The target is a ThuA-like domain-containing protein from Actinomycetes.

Target sequence: MTRLLVFSRTAGYRHESIEAGVAALRDLAAEASVHLDHTESGDAFTSANLSGYAAVVWLQTSGTGLLDAAQRQAYEEFTADGGGFAGIHVASDAERDWPLYGRLVGARFTSHPRELQTARIQVERTDDPSTKPLPTPWSWHEEWYAFDTNPRGSVEILATVNEDDYDVGSSGMGPDHPICWRTEVGRAKAWYTSLGHLPVAYEDETFRAHLWGGVSSVLR

Starting minibinder sequence: VNDDFDPADLTVEDAEEWLREEAEDYGNSTGHITDEDIRAFLDANAGVTDPKEFLDLMFNQFHP

Here is the predicted structure of the unmutated complex.
């Protein structure tokens, strides 16, 4: 049976939606006959333990020092063997001093507007498992992240947000604002979504399909 | 919080107070915020002179 590890440790901001995210992923994994383990301990990151998993989901992880040097080395071995990465929302603001993590997540969070706002998501890759189930365009209420760089060209962009629909404040990236993408680091498949701030999002059927499409796509 | 201050004069105590008040306004948690992290932020951003830019950087550092 395929096994998935969900990791939700925080050293920085702790999102209220973690519990809802774990519950949604448990339901989605069960529906797909995938065994899910959830942890907030770095102790799970040994090469022996990680070898049993197809991917690690970094669910709302935040801050630096979530893993120590030996645990990071075990994760590096896991990804070198093709173990998958999925990052959700604030996972782009975790482990900023770890170069491999930076390559997996694709870009780093820098800012967001104070208010959650509704905006249209434009799907670029309608054939991807994470975006195939989405309306085009998809109207969504979210905490809209800006990133330190536009990762287009280094990753495959799956969806963007339309900045004309909300007050970007100082968090604008211009007419090309990616919010979901995939890449490969060596043999490791990686997927990131900036969506999922609110607990209620994880009850939404369309968001759950987005979430599972991305997570399942990176299983080795 | 007042946006006509000089960022160079902000103390750890001032920053903590501002972050707590901002968190209250938006329902954000503050349990992750430490004096050490605030001091590191103040040191790293000592060159930022515009108050609004400074407060935005601080907010996004501690409330992503």
């Amino acid at each position: 049976m395929t096994r998935l590890l969900v990791f939700s440790r925080t050293a920085g901001y702790r999102h209220e939606s973690i519990e809802a995210g774990v519950a949604a992923l448990r339901d989605l994994a069960a529906e797909a006959s995938v065994h899910l383990d959830h942890t907030e301990s770095g102790d799970a990151f040994t090469s022996a333990n990680l070898s049993g998993y197809a991917a690690v989901v970094w669910l709302q992880t935040s801050g630096t020092g979530l893993l120590d040097a030996a645990q990071r080395q075990a994760y590096e071995e896991f990804t070198a063997d093709g173990g998958g990465f999925a990052g959700i929302h604030v996972a782009s603001d975790a482990e900023r001093d770890w170069p491999l993590y930076g390559r997996l997540v694709g870009a780093r969070f820098t800012s967001h507007p104070r208010e959650l706002q509704t905006a249209r998501i434009q799907v670029e890759r309608t054939d991807d498992p994470s975006t195939k189930p989405l309306p085009t365009p998809w109207s969504w209420h979210e905490e809209w992240y800006a990133f330190d760089t536009n990762p287009r060209g280094s990753v495959e962009i799956l969806a963007t947000v339309n900045e004309d629909d909300y007050d970007v404040g100082s968090s604008g990236m211009g007419p090309d604002h990616p919010i979901c993408w995939r890449t490969e680091v060596g043999r490791a498949k990686a997927w990131y979504t900036s969506l999922g701030h609110l607990p209620v999002a994880y009850e939404d059927e369309t968001f759950r399909a987005h979430l599972w499409g991305g997570v399942s796509s990176v299983l080795r | 919080v007042n946006d006509d201050f000089d960022p160079a004069d902000l103390t750890v105590e001032d920053a903590e107070e501002w972050l707590r008040e901002e968190a209250e306004d938006y329902g954000n948690s503050t349990g992750h915020i430490t004096d050490e992290d605030i001091r590191a932020f103040l040191d790293a951003n000592a060159g930022v002179t515009d108050p609004k830019e400074f407060l935005d950087l601080m907010f996004n550092q501690f409330h992503p």

All structures and binding outcomes here are computed predictions, with no measurements behind them.

Problem: Round 1 makes the edit H63F in the loop at the binder's C-terminus. How does it compare with the starting design?

Solution: Predicted affinity rises sharply, and this variant becomes the working design. Both residues hydrogen-bond through their backbone to target H112, but the phenylalanine also rests against target Y13. Its nonpolar ring probably suits that aromatic neighbor better than the smaller, more polar ring of histidine.

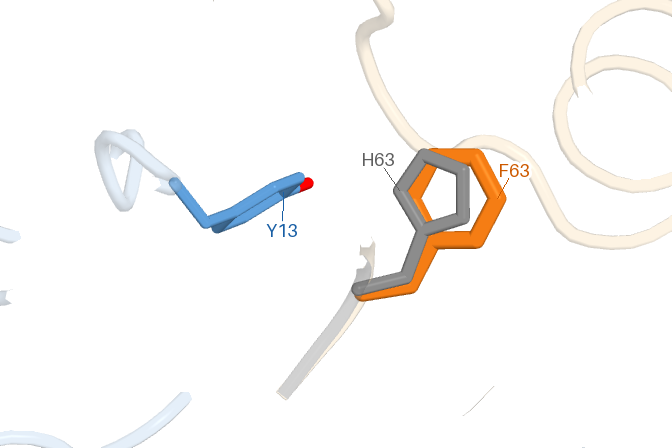
H63F beside target Y13, with the old side chain in gray, the new one in orange and the target in blue. The close-ups each come from a single predicted structure, whose polar contacts are dashed; a bond that most other predictions lack is treated as absent in the text.

Problem: Round 2 tries E22Q+H32I, in helix 1 and a loop of the binder, respectively. What happens to predicted affinity?

Solution: It falls steeply, and neither edit is kept. Binder E22 forms a salt bridge with target R114, which the neutral glutamine only grazes. Binder H32 lies against target G12 and Y13, whereas isoleucine finds no lasting partner. Binder N28 and S29 also lose contacts with target Y13, although binder Y26 gains a hydrogen bond to target E143. Either edit, or both, could be responsible.

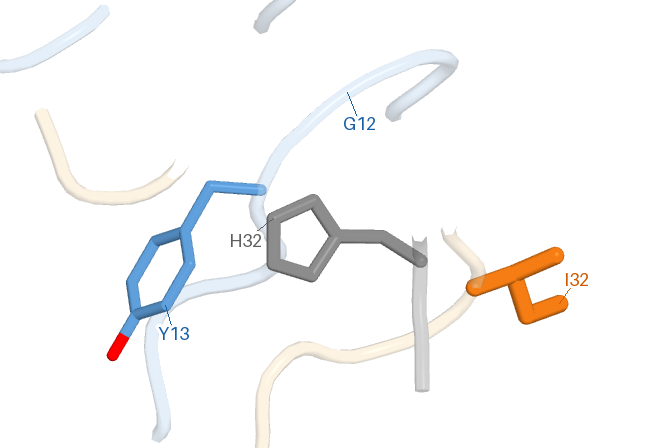
H32I with target G12 and Y13.

Problem: Round 3 puts an aromatic ring into a binder loop with S29Y. How does the calculation respond?

Solution: Predicted affinity is about level, so the working design keeps serine. The tyrosine preserves the backbone hydrogen bond to target Y13 and adds packing against target Y13 and R14. The contacts do not explain why that extra packing brings no clear gain.

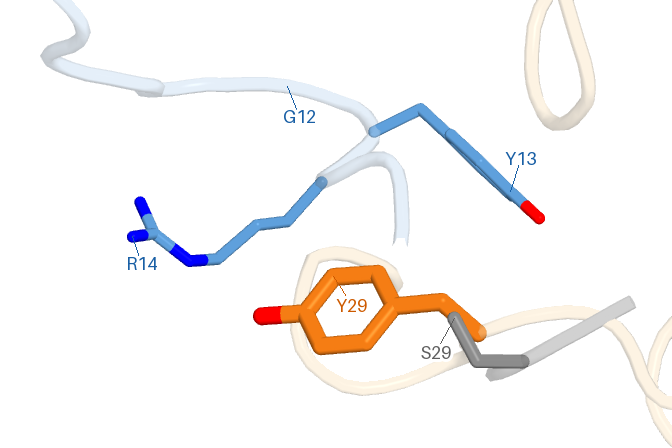
S29Y near target G12, Y13 and R14.

Problem: Round 4 moves a negative charge along binder helix 3 with L55D+D56Q. What is the result?

Solution: The pair is strongly disfavored by the calculation and is dropped. Binder L55 hardly reaches target R114, while D55 forms a salt bridge with it. However, binder D56 has both a salt bridge to that arginine and a hydrogen bond to target S170, and Q56 offers only a hydrogen bond to the arginine. Binder N60 also loses its packing against target F109 and its bond to the target H112 backbone. The new salt bridge apparently cannot offset these losses.

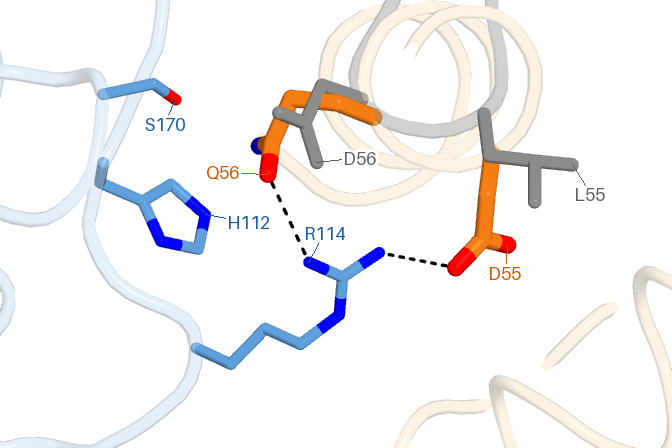
L55D+D56Q with target H112, R114 and S170.

Problem: Round 5 replaces a ring in binder helix 1 with an acid, Y26E. How does it fare?

Solution: Predicted affinity falls a long way, and tyrosine stays. Binder Y26 lies across target R114 and E115. Glutamate still touches the arginine but brings its negative charge close to that of E115, and binder N28 loses its packing against target Y13. Losing the broad ring is a likely cost, perhaps compounded by repulsion.

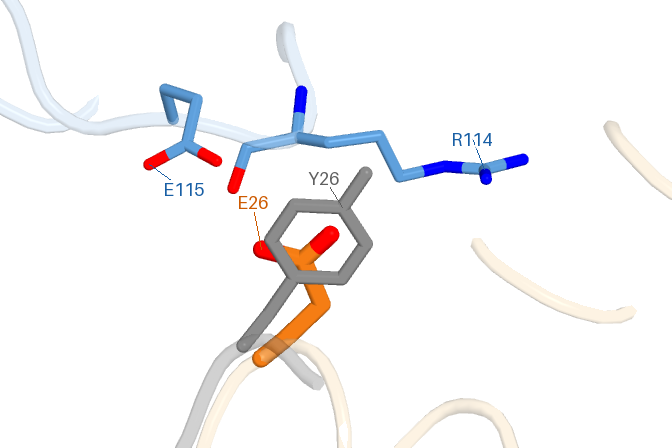
Y26E beside target R114 and E115.

Problem: Round 6 shortens an acidic side chain in binder helix 1 with E22D. What follows?

Solution: The calculation has no clear preference, and the working design retains E22. Aspartate forms a salt bridge with target R114 just as glutamate does, suggesting that the exact length matters little while the charge can reach its partner.

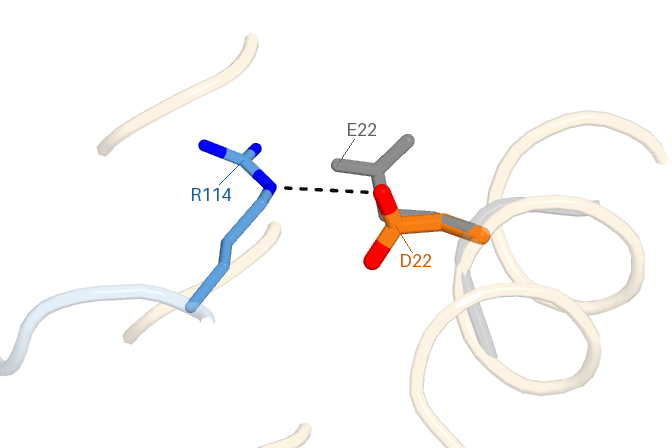
E22D next to target R114.

Problem: Round 7 combines a binder loop edit with one in helix 3, S29L+N60P. Where does predicted affinity go?

Solution: It falls sharply, so both edits are discarded. Leucine loses the backbone hydrogen bond that binder S29 makes to target Y13. Binder N60 fits against target F109, T110 and S111 and hydrogen-bonds to the backbone of target H112, while proline merely touches S111 and H112. Binder E22 and Y26 also lose their interactions with target R114. Proline cannot donate a hydrogen bond and may distort the helix, but this round cannot separate the two edits.

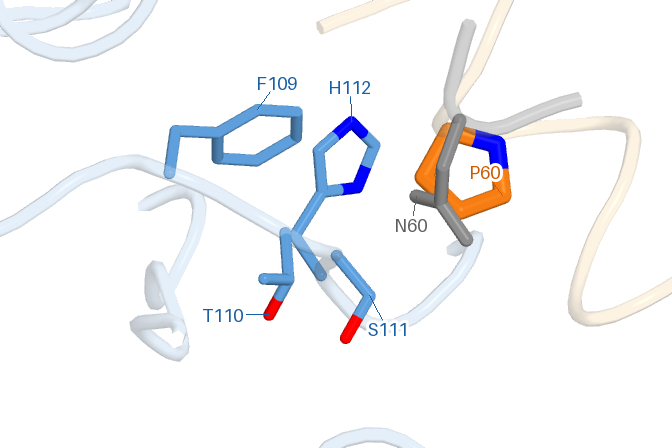
N60P with target F109, T110, S111 and H112.

Problem: Round 8 makes the single edit N60L in binder helix 3. How does it compare with the working design?

Solution: Leucine is heavily disfavored by the calculation, and asparagine remains. In place of the asparagine's defined contacts along target F109 to H112, the model gives no reliable placement for leucine. The two are similar in size, so losing the amide that bonds to the target backbone is a plausible cause, though the uncertain structure cannot confirm it.

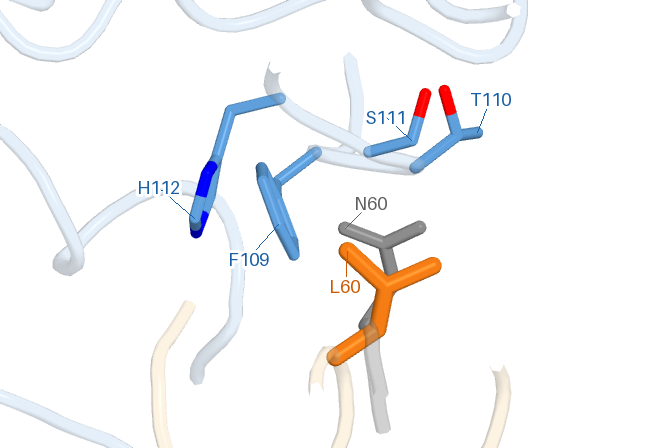
N60L beside the target stretch from F109 to H112.

Problem: Round 9 exchanges one hydrophobic residue for another in binder helix 3, F59L. What is the effect?

Solution: Predicted affinity falls, and the edit is left behind. Binder F59 touches both H112 and R114 of the target, while leucine reaches only the arginine. The salt bridge from binder D56 to that arginine disappears too. The larger ring may help hold this part of the interface in position.

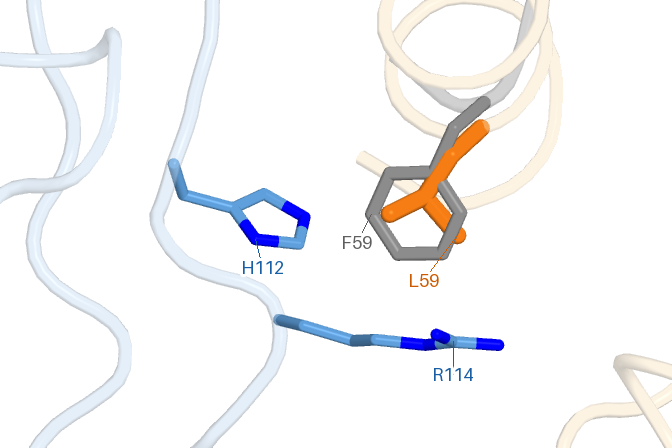
F59L near target H112 and R114.

Problem: Round 10 tries D25K+S29Y, pairing a charge reversal in binder helix 1 with the loop edit from round 3. How does the pair do?

Solution: It is favored by the calculation, and both edits enter the working design. Binder Y29 again keeps the backbone hydrogen bond to target Y13 and adds packing against target Y13 and R14. Since S29Y alone changes little, D25K appears to make the difference, by itself or together with the tyrosine. Neither residue at binder position 25 holds a stable contact with the target, so the contacts leave the gain unexplained.

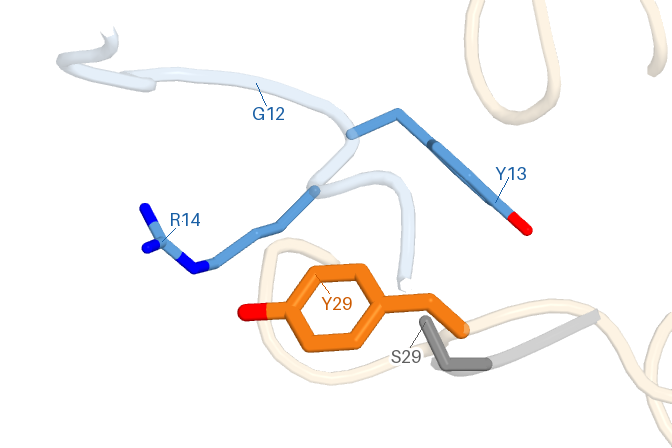
S29Y with target G12, Y13 and R14.

Problem: Round 11 applies Y26E to helix 1 of the updated working design. What happens in this setting?

Solution: Predicted affinity again falls steeply, and Y26 is retained. Where tyrosine covers target R114 and E115, glutamate only brushes the arginine. Binder Y29 loses both its hydrogen bond and its packing with target Y13, although binder N28 gains a hydrogen bond there. Both backgrounds suggest that an acid cannot replace the ring's packing, even beside an arginine.

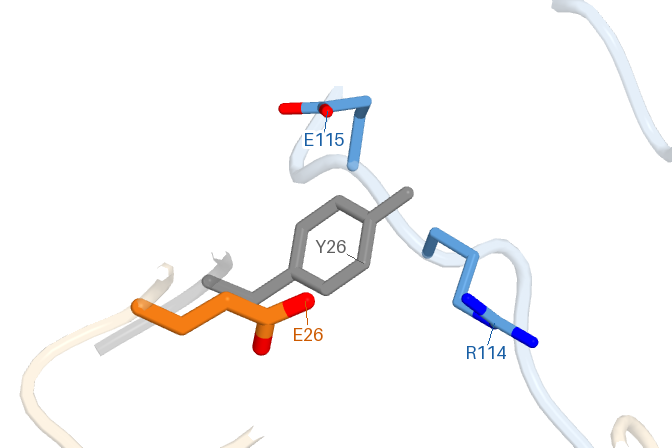
Y26E with target R114 and E115.

Problem: Round 12 changes the binder's C-terminal residue with P64N. How does the calculation rate it?

Solution: The edit is strongly disfavored, so proline stays. Binder P64 nestles among target Y13, V90, D93 and F109, whereas the position of asparagine is uncertain in the model. A compact, rigid ring probably suits these mostly hydrophobic surroundings better than a flexible polar side chain.

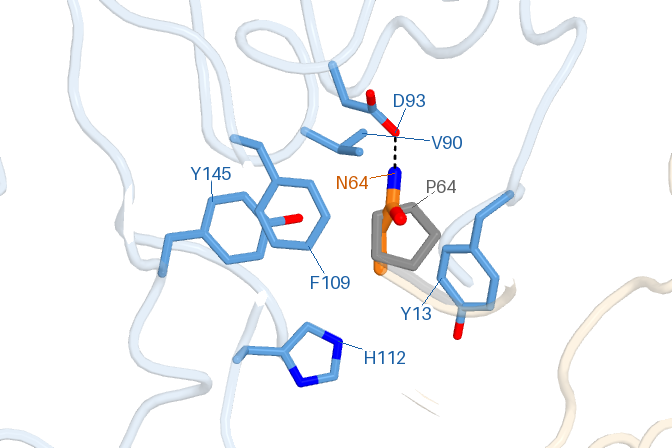
P64N amid target Y13, V90, D93, F109, H112 and Y145.

Problem: Round 13 alters rings in binder helix 1 and the terminal loop, Y26F+F63H. What is the outcome?

Solution: Predicted affinity falls far below that of the working design, which stays unchanged. Binder F26 still lies against target R114 and E115, and binder H63 keeps both the packing with target Y13 and the backbone bond to target H112. Elsewhere, binder N28 and Y29 lose packing with target Y13, and Y29 also with target R14, while binder E22 gains packing with target R114. Reversing round 1 makes F63H a suspect, and simply touching Y13 may not be enough, but a cost from removing the Y26 hydroxyl cannot be excluded.

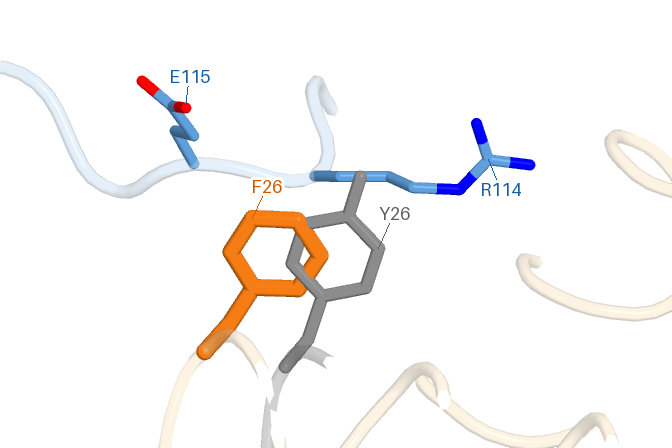
Y26F beside target R114 and E115.

Problem: Round 14 places a small branched side chain in a binder loop with H32V. How does predicted affinity respond?

Solution: It falls by a wide margin, and histidine is kept. Binder H32 sits against target G12 and Y13, but valine makes no persistent contact. Binder N28 loses its packing with target Y13, and binder Y29 loses its backbone bond to Y13 and its packing with target R14. Isoleucine also loses contact in round 2, which suggests that the flat histidine ring seats this loop in a way branched aliphatic residues do not.

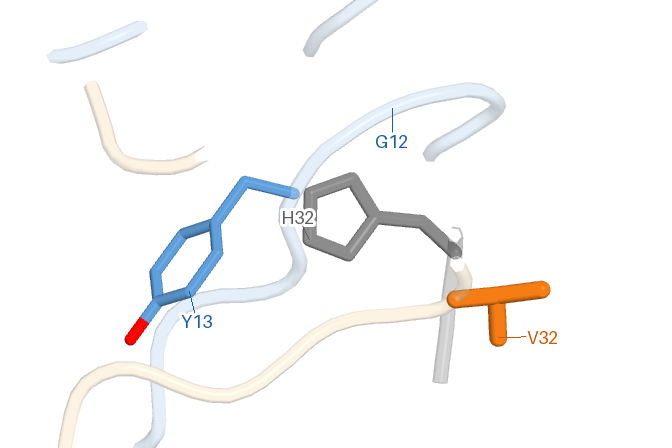
H32V near target G12 and Y13.

Problem: Round 15 edits adjacent binder loop residues, N28Y+Y29K. What does the calculation make of them?

Solution: Predicted affinity holds roughly steady, and neither edit is carried forward. Binder Y28 touches target Y13, as asparagine does, and adds a hydrogen bond to target E143. Binder K29 keeps the backbone bond to target Y13 but trades packing with Y13 and R14 for packing and a salt bridge with target E16. Hydrogen bonds also appear from binder D56 to target S170 and from the binder P64 backbone to target H15. The gains and losses may cancel.

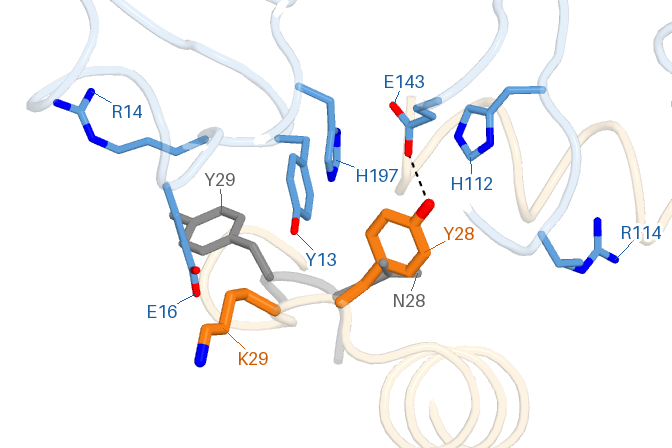
N28Y+Y29K with target residues including Y13, R14, E16 and E143.

Problem: Round 16 gives the same binder loop a positive charge with N28K. How does it fare?

Solution: Predicted affinity rises, and the edit joins the working design. Lysine preserves the asparagine's packing against target Y13 and adds a salt bridge with target E143, although binder F59 loses contact with target H112. The likely advantage is a long side chain that can lie along the target's ring while its charged tip reaches the acid.

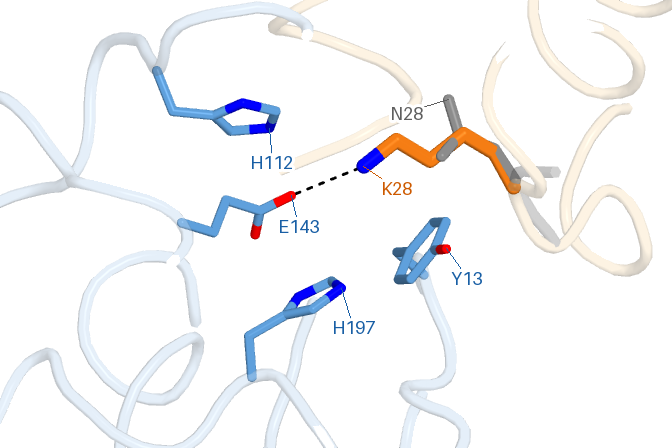
N28K with target Y13, H112, E143 and H197.

The best design overall carries D25K+N28K+S29Y+H63F. It is strongly favored by the calculation over the starting design, and its interface is predicted with confidence.

Final sequence: VNDDFDPADLTVEDAEEWLREEAEKYGKYTGHITDEDIRAFLDANAGVTDPKEFLDLMFNQFFP

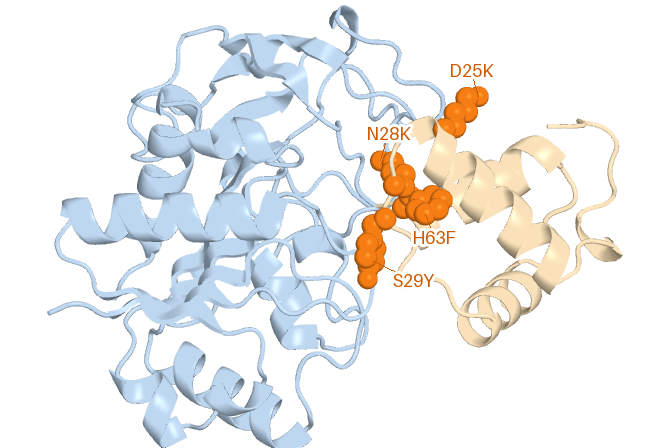
The whole final complex, with the target in pale blue, the binder in pale orange and the side chains that differ from the start as orange spheres.

The predictions favor a binder that surrounds two target loop residues, Y13 and R114. Around target Y13, they prefer a histidine ring at binder position 32, a nonpolar aromatic ring at 63, proline at 64, and a lysine at 28 that also reaches target E143. Binder position 29 is more tolerant, since serine, tyrosine and lysine all keep its backbone hydrogen bond. Lysine at 25 is favored alongside Y29 despite having no stable target contact.

Around target R114, the predictions favor acids at binder positions 22 and 56, with either length acceptable at 22, and the aromatic residues Y26 and F59. Binder N60 supplies an amide that bonds to the backbone of target H112.

The calculation disfavors glutamate at binder position 26, valine at 32, leucine at 59 or 60, and asparagine at 64. Neutralizing the acid at 22 or 56, or placing proline at 60, also looks risky, though that evidence comes only from paired edits. Added contacts do not always raise predicted affinity, and the disfavored edits often disturb contacts beyond their own position.